# Side-chain changes in a minibinder against a Vibrio DUF3630 family protein

The target was a DUF3630 family protein from Vibrio.

Target sequence: MSYSPLAVHCTSLCFDVIQSHYFDEMTVEDIKQSKAEIYLLLKGRTYMLPHQYWREDLFLDMVANSVVEVLYQCHNHRSKRDVDWVLSFVERQIGLAIERTKH

Starting binder sequence: SNETFARLVELHIDAALNYRAEHPVSEKLSDMIDELTERGSDFVRRVADGELTPAEAYAEFRELHAFFAEIMMQMEKDAEAAAQ

A model of the two together, with the target as the first chain:
């Protein structure tokens, strides 16, 4: 099964947060506010995005939203703290972001 | 868990090897992918052998993840060069 480098990278970002000792105590607002930090982490490590002619800011915003959604799901449902589930979800969301930002 | 980190490292290696198989890559990028494979496979083995504490495994996972980000940066550079 072939996964994009970005999907694996985003999955690892998710689990860095999920495995932290403070994750279970985060509020919904804490998770929402984490988007800005996630965006900056992606921007700092995203020179390798799939297409050099994309609207990078819009693409990164959509991918950051997808990461935040994973955090919500895993916070609410411990059974979703599964690497394969998260990877599949993120891969799908990256595909949608590519299609929506193609131009 | 240490096994979670090992699974993530395996996924990083798989993604890098598949990328190299499907795209032209510079010698620098190919060498970086070889380094990830060597370091990552050693990490996975040590987790499987019970050689790492949770703190040690987390620290090494973070180093490998940071190195993977550098590999992704090089992928973009190679892709831009190929598009000329």
């Amino acid at each position: 099964m072939s996964y994009s480098p970005l999907a694996v990278h985003c999955t690892s970002l998710c689990f860095d947060v999920i495995q932290s000792h403070y994750f279970d105590e985060m509020t919904v607002e804490d998770i929402k506010q984490s988007k800005a930090e996630i965006y900056l982490l992606l921007k700092g490590r995203t020179y390798m995005l799939p297409h050099q002619y994309w609207r990078e800011d819009l693409f990164l915003d959509m991918v950051a939203n997808s990461v935040v959604e994973v955090l919500y799901q895993c916070h609410n449902h411990r059974s979703k703290r599964d690497v394969d589930w998260v990877l599949s979800f993120v891969e799908r969301q990256i595909g949608l972001a590519i299609e929506r930002t193609k131009h | 868990s240490n096994e979670t980190f090992a699974r993530l490292v395996e996924l990083h290696i798989d993604a890098a090897l598949n990328y190299r198989a499907e795209h032209p890559v510079s010698e620098k990028l190919s060498d970086m992918i070889d380094e990830l494979t060597e370091r990552g496979s050693d990490f996975v083995r040590r987790v499987a052998d019970g050689e790492l504490t949770p703190a040690e495994a987390y620290a090494e996972f973070r180093e490998l993840h940071a190195f993977f980000a550098e590999i992704m940066m090089q992928m973009e550079k190679d892709a831009e060069a190929a598009a000329q």

All structures and binding outcomes described here were computational predictions, and none was measured.

## N to K at position 18

Binder N18, on helix 1, only grazed target M1 and S2. With lysine there, the variant scored below the baseline, the starting design, and was dropped. K18 made no lasting target contact, and the contacts did not explain the loss.

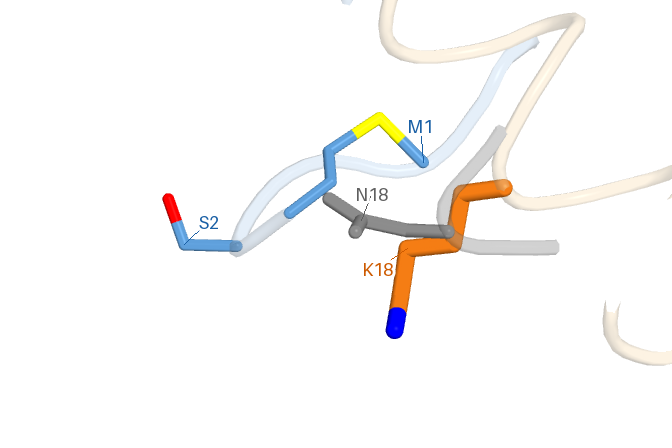
N to K at position 18, with the old side chain gray, the new one orange and target M1 and S2 blue. Throughout, dashed lines are the polar contacts of just the one model drawn; the discussion ignores those that don't recur across predictions.

## A to Y at position 83

Binder A83, near the end of helix 3, had no consistent target partner. Tyrosine was predicted to be neutral and was not kept. Y83 reached target H51, and binder R62 gained a salt bridge to target D16, but these additions apparently counted for little.

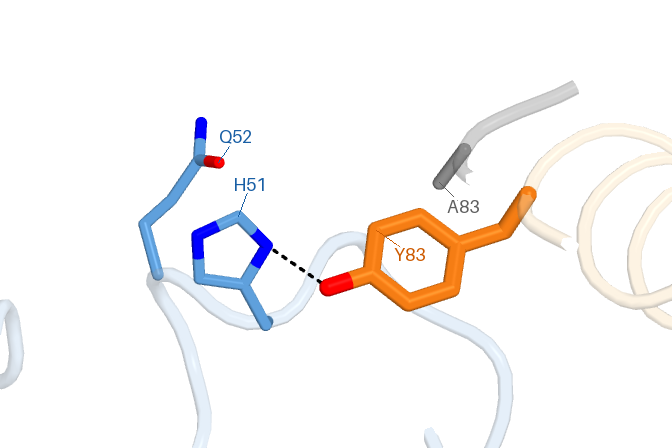
A to Y at position 83, beside target H51 and Q52.

## M to R at position 72

Binder M72, on helix 3, lay against target P5, L6 and H9. Arginine was predicted to be severely damaging and was rejected. The variant could not be placed reliably on the target, possibly because a charged group suited this largely nonpolar patch poorly.

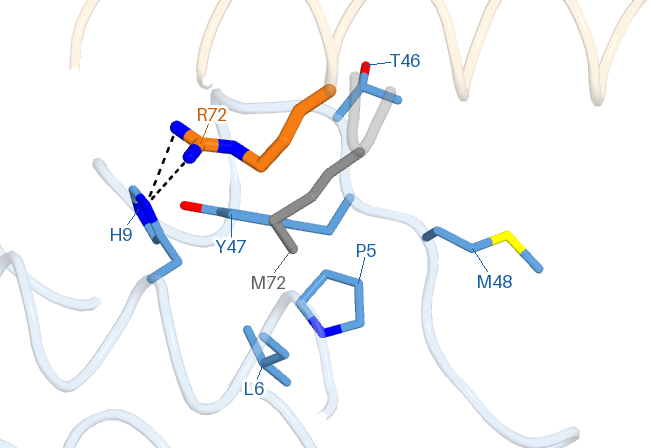
M to R at position 72, among target P5, L6, H9, Y47 and M48.

## M to F at position 72

Phenylalanine next replaced the same methionine over target P5, L6 and H9. The modelled interface deteriorated, so M72 stayed. F72 touched target P5 and M48 but not L6 or H9, while binder H65 lost target L13 and binder M75 lost target P5. The site seemed to need flexibility as well as nonpolar character.

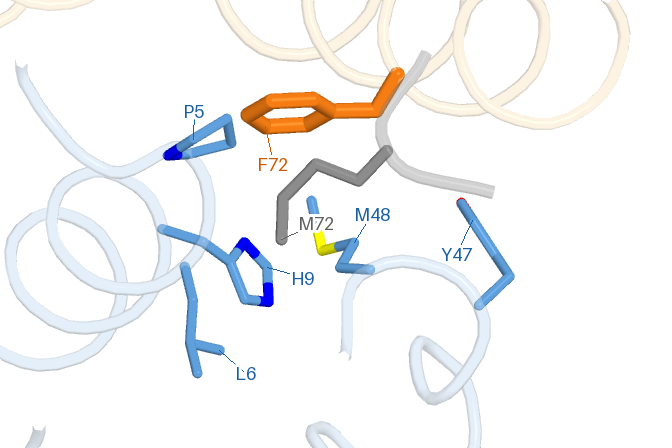
M to F at position 72, with target P5, L6, H9 and M48.

## A to M at position 15

Binder A15, on helix 1, brushed target Y3, P5 and V8. Methionine brought a predicted loss and was discarded. M15 packed against target P5 and V8, and binder T4 and L8 gained contacts, but binder L11 and F61 lost packing and binder H65 lost its hydrogen bond to target H9. The added bulk may have disturbed the seating of the helices.

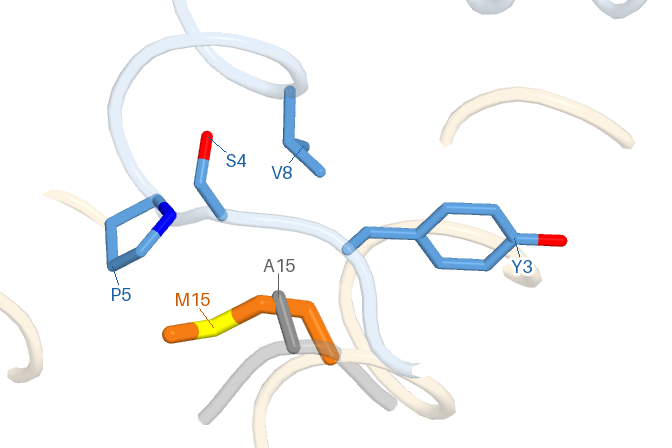
A to M at position 15, facing target Y3, P5 and V8.

## S to A at position 1, L to K at 8, L to Q at 11 and Y to N at 19

Binder S1 made a backbone hydrogen bond to target Q19, and binder Y19 skimmed target P5. Binder L8 covered target F15 and V83, and binder L11 met target V8 and L87. The combination scored far below the baseline and was dropped. No dependable binding arrangement emerged. Polar groups facing nonpolar surface were a plausible cause, though no change was isolated.

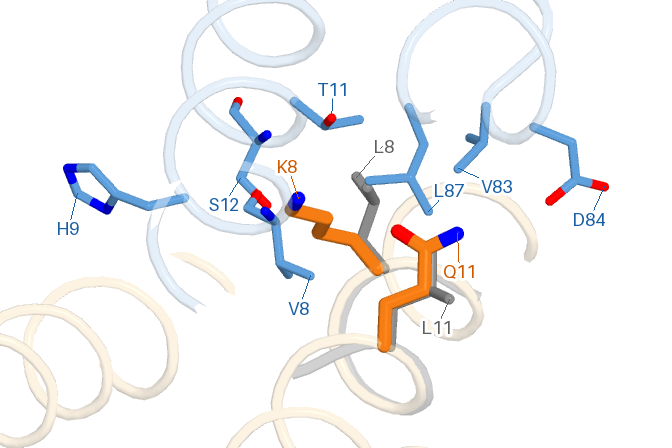
L to K at position 8 and L to Q at position 11, overlaid on the earlier design's pose near target V8, V83 and L87.

## A to F at position 15, A to Y at 69, M to Y at 75 and E to T at 80

Binder A15 lightly touched target Y3, P5 and V8. Binder A69 and M75 met target R45 and P5, respectively, and binder E80 had no stable partner. The set was predicted to be strongly deleterious and was rejected. The binder's placement became uncertain, perhaps because the new aromatic rings together crowded the interface.

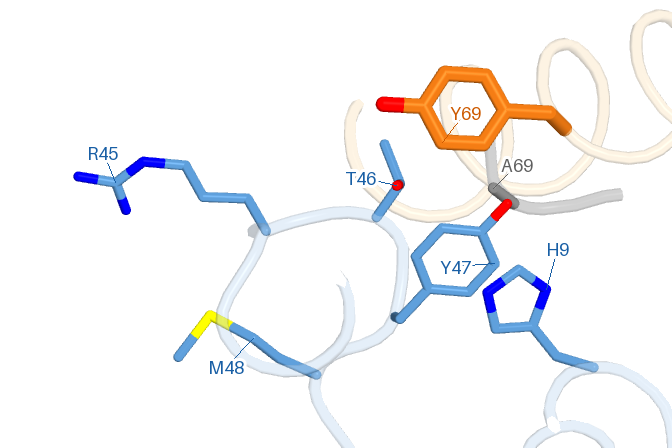
A to Y at position 69, near target H9, R45, Y47 and M48.

## L to A at position 11

Binder L11, on helix 1, rested on target V8 and L87. With alanine the modelled interface improved, and this variant became the baseline. A11 kept only target V8, but binder T4, L8 and A15 gained packing on target V83, T11 and P5, respectively, while binder S1 lost its bond to target Q19. A smaller side chain probably let helix 1 settle more favorably.

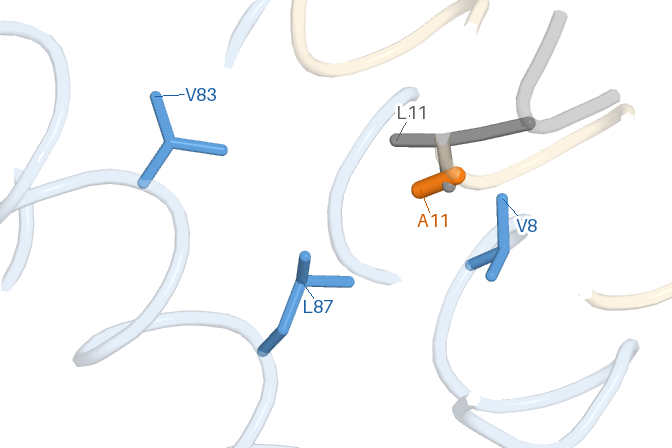
L to A at position 11, against target V8, V83 and L87.

## A to V at position 69

In the new baseline, binder A69 on helix 3 only grazed target H9 and M48. Valine was predicted to be advantageous and was carried forward. V69 packed against target R45, suggesting that a modest nonpolar addition filled spare room. Binder S1 regained its bond to target Q19, although binder T4, A15 and Y58 gave up some packing.

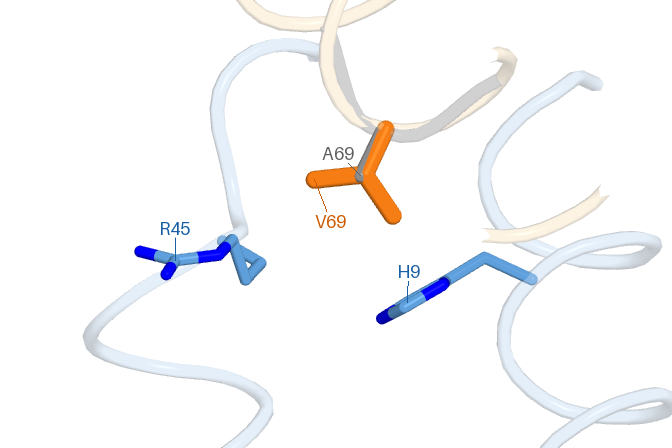
A to V at position 69, with the old binder overlaid on the new pose beside target H9 and R45.

## H to M at position 12, D to E at 49, A to R at 59 and M to G at 73

Binder H12 touched target V8 and hydrogen-bonded to target S12. Binder D49 and A59 had no regular target contact, and binder M73 by now scarcely reached target Y47. Together the changes gave a predicted gain, and all entered the baseline.

M12 kept target V8 without the hydrogen bond, E49 and R59 remained unengaged, and G73 stayed marginal. Binder L8, A15 and Y58 gained packing on target S12, P5 and D16, respectively. A flexible nonpolar residue beside target V8 may have helped, but no variant tested it alone.

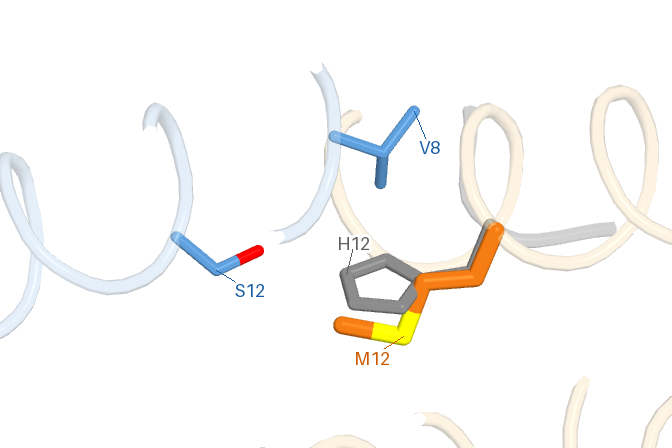
H to M at position 12, next to target V8 and S12.

## N to D at position 18

Binder N18 now rested against target S2. Aspartate was predicted to be tolerated, without benefit, and was not adopted. D18 kept the packing and hydrogen-bonded to target S2, while binder D14 lost its backbone bond to that serine, so the exchange probably cancelled out.

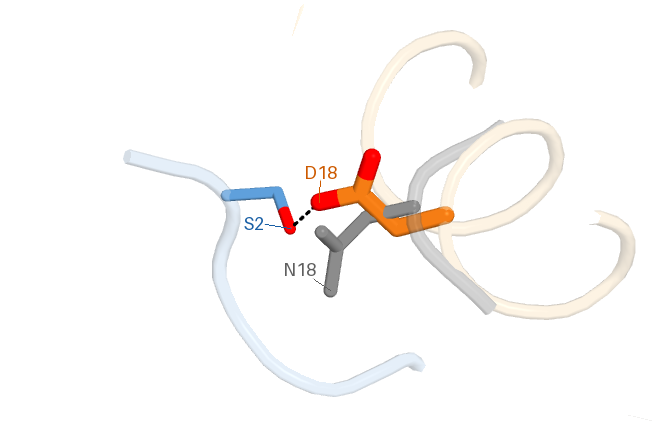
N to D at position 18, beside target S2.

## G to L at position 73

Binder G73 made only glancing contact with target Y47. The leucine variant scored about level with the baseline, and glycine stayed. L73 leaned on target R45, a contact that seemed to add little where binder V69 already packed.

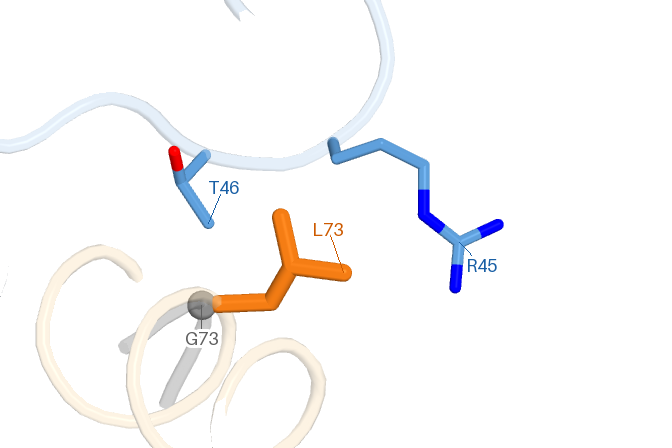
G to L at position 73, near target R45 and T46.

## L to T at position 8

Binder L8 sat among target T11, S12, F15 and V83. The change was predicted to be neutral, leaving the baseline as it was. T8 retained only target S12, but binder R7 gained packing on target D84, and binder Y58 and F61 made new contacts with target D16. These may have offset the lost nonpolar surface.

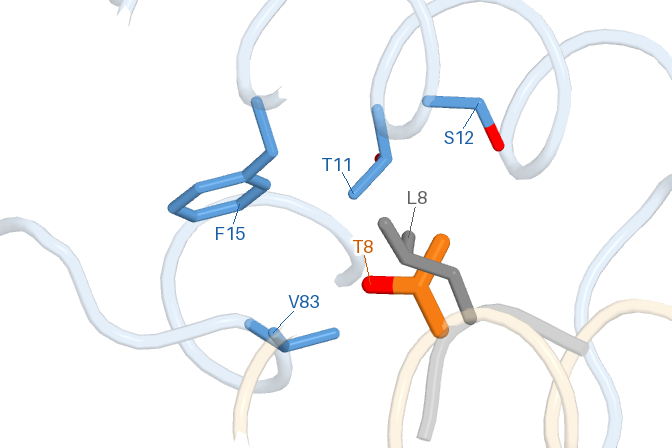
L to T at position 8, among target T11, S12, F15 and V83.

## A to M at position 11

Binder A11 contacted only target V8. Methionine was predicted to be deleterious, so alanine remained. M11 reached target Y3, V8, V83, D84 and L87, and further contacts formed with target Y3 and D16, although binder D14 lost its bond to target S2. As with leucine, bulk here probably hindered the seating of helix 1, despite the wider contact.

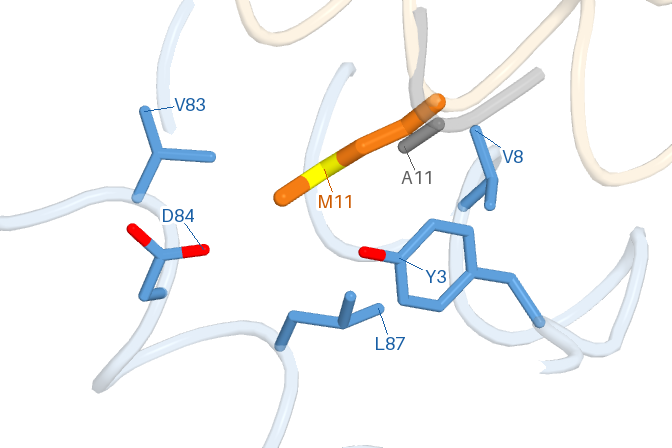
A to M at position 11, with target Y3, V8, V83, D84 and L87.

## D to N at position 14

Binder D14 formed a backbone hydrogen bond with target S2. Asparagine left the modelled interface essentially unchanged and was not kept. N14 made the same bond, suggesting that the negative charge mattered little.

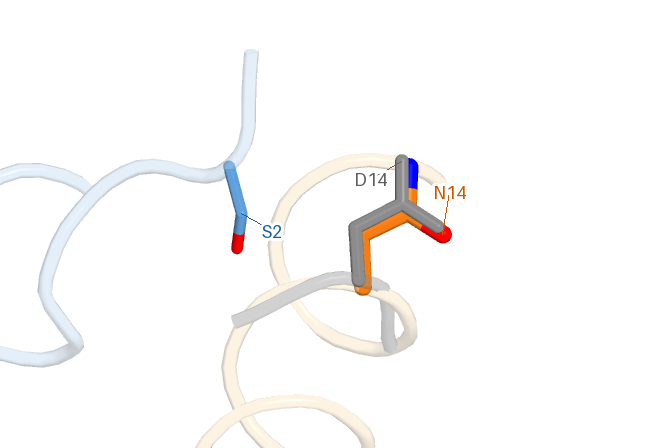
D to N at position 14, next to target S2.

## L to F at position 8, A to L at 15, Y to R at 58 and E to D at 76

Binder L8 touched target T11, S12, F15 and V83, and binder A15 touched target P5. Binder Y58 hydrogen-bonded to target D16 and lay against it and Q19, while binder E76 packed against target Y47 and bonded to its backbone. The modelled interface deteriorated sharply, and the variant was rejected.

The binder shifted, with F8 on target V8, T11, V83 and L87, and L15 on target P5, V8 and M48. Binder D76 formed a salt bridge with target R45 and a hydrogen bond with target Y47, but binder R58 found no steady partner. Binder T4, F5 and R7 lost earlier packing. Added bulk on helix 1 and removal of the tyrosine could both have contributed.

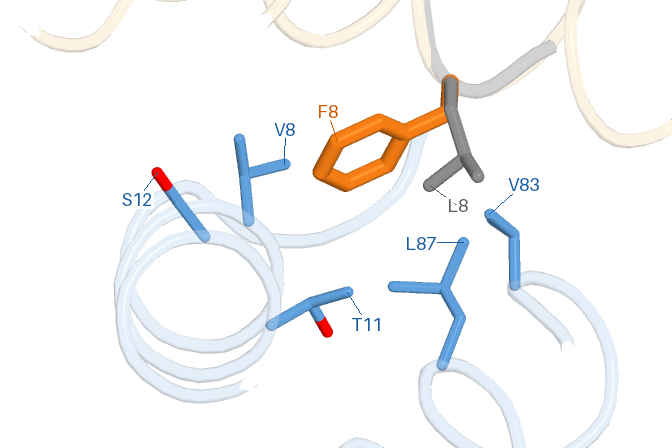
L to F at position 8, with the old binder overlaid on the new pose near target V8, T11, V83 and L87.

## E to V at position 76

Binder E76, on helix 3, lay against target Y47 and hydrogen-bonded to its backbone. Valine brought neither a predicted gain nor a loss and was not adopted. V76 packed against target R45 and Y47, which perhaps compensated for the missing bond.

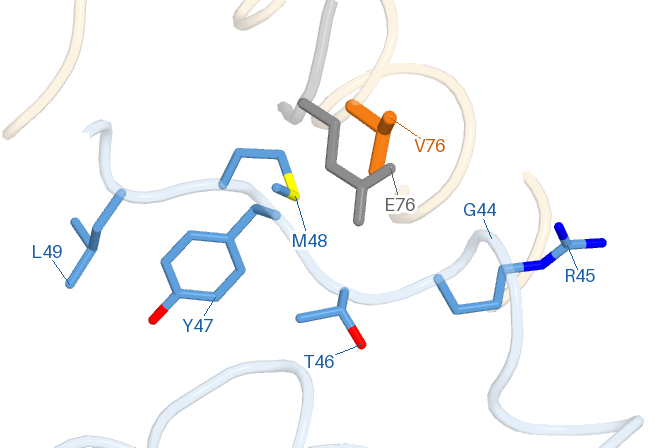
E to V at position 76, beside the target segment from G44 to L49.

## The resulting design

The best design scored far above the start and had a confidently predicted interface. It carried L to A at position 11, H to M at 12, D to E at 49, A to R at 59, A to V at 69 and M to G at 73.

Final binder sequence: SNETFARLVEAMIDAALNYRAEHPVSEKLSDMIDELTERGSDFVRRVAEGELTPAEAYREFRELHAFFVEIMGQMEKDAEAAAQ

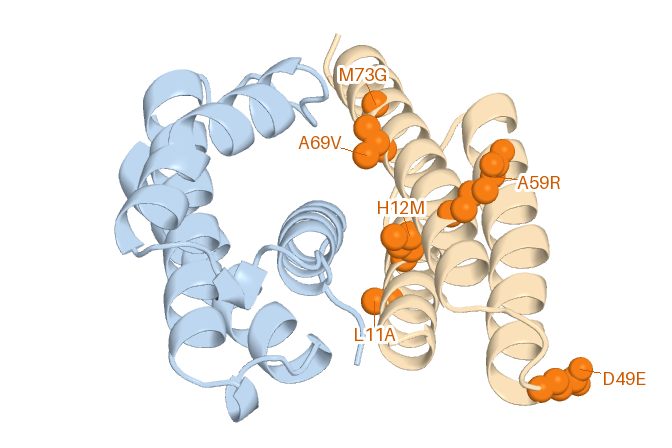
The final complex, with the target pale blue, the binder pale orange and side chains that differ from the start as orange spheres.

## What the predictions favored

The predictions favored a largely nonpolar face on binder helices 1 and 3. On helix 1, small side chains suited positions 11 and 15, opposite target V8 and P5. Binder M12 also met target V8, and binder T4 and L8 covered target F15 and V83, although threonine was tolerated at position 8. On helix 3, flexible methionine was preferred at position 72, over target P5, H9 and Y47, and compact valine at 69, against target R45. Binder F61, F68 and M75 supplied further packing.

Polar links joined binder R7, Y58 and H65 to target D84, D16 and H9, respectively, though none of these residues was changed on its own. Binder positions 14, 73, 76 and 83 tolerated the single changes tried. The predictions disfavored bulk at positions 11 and 15, arginine or phenylalanine at 72 and lysine at 18, and they did not reliably reward a side chain for simply touching more of the target.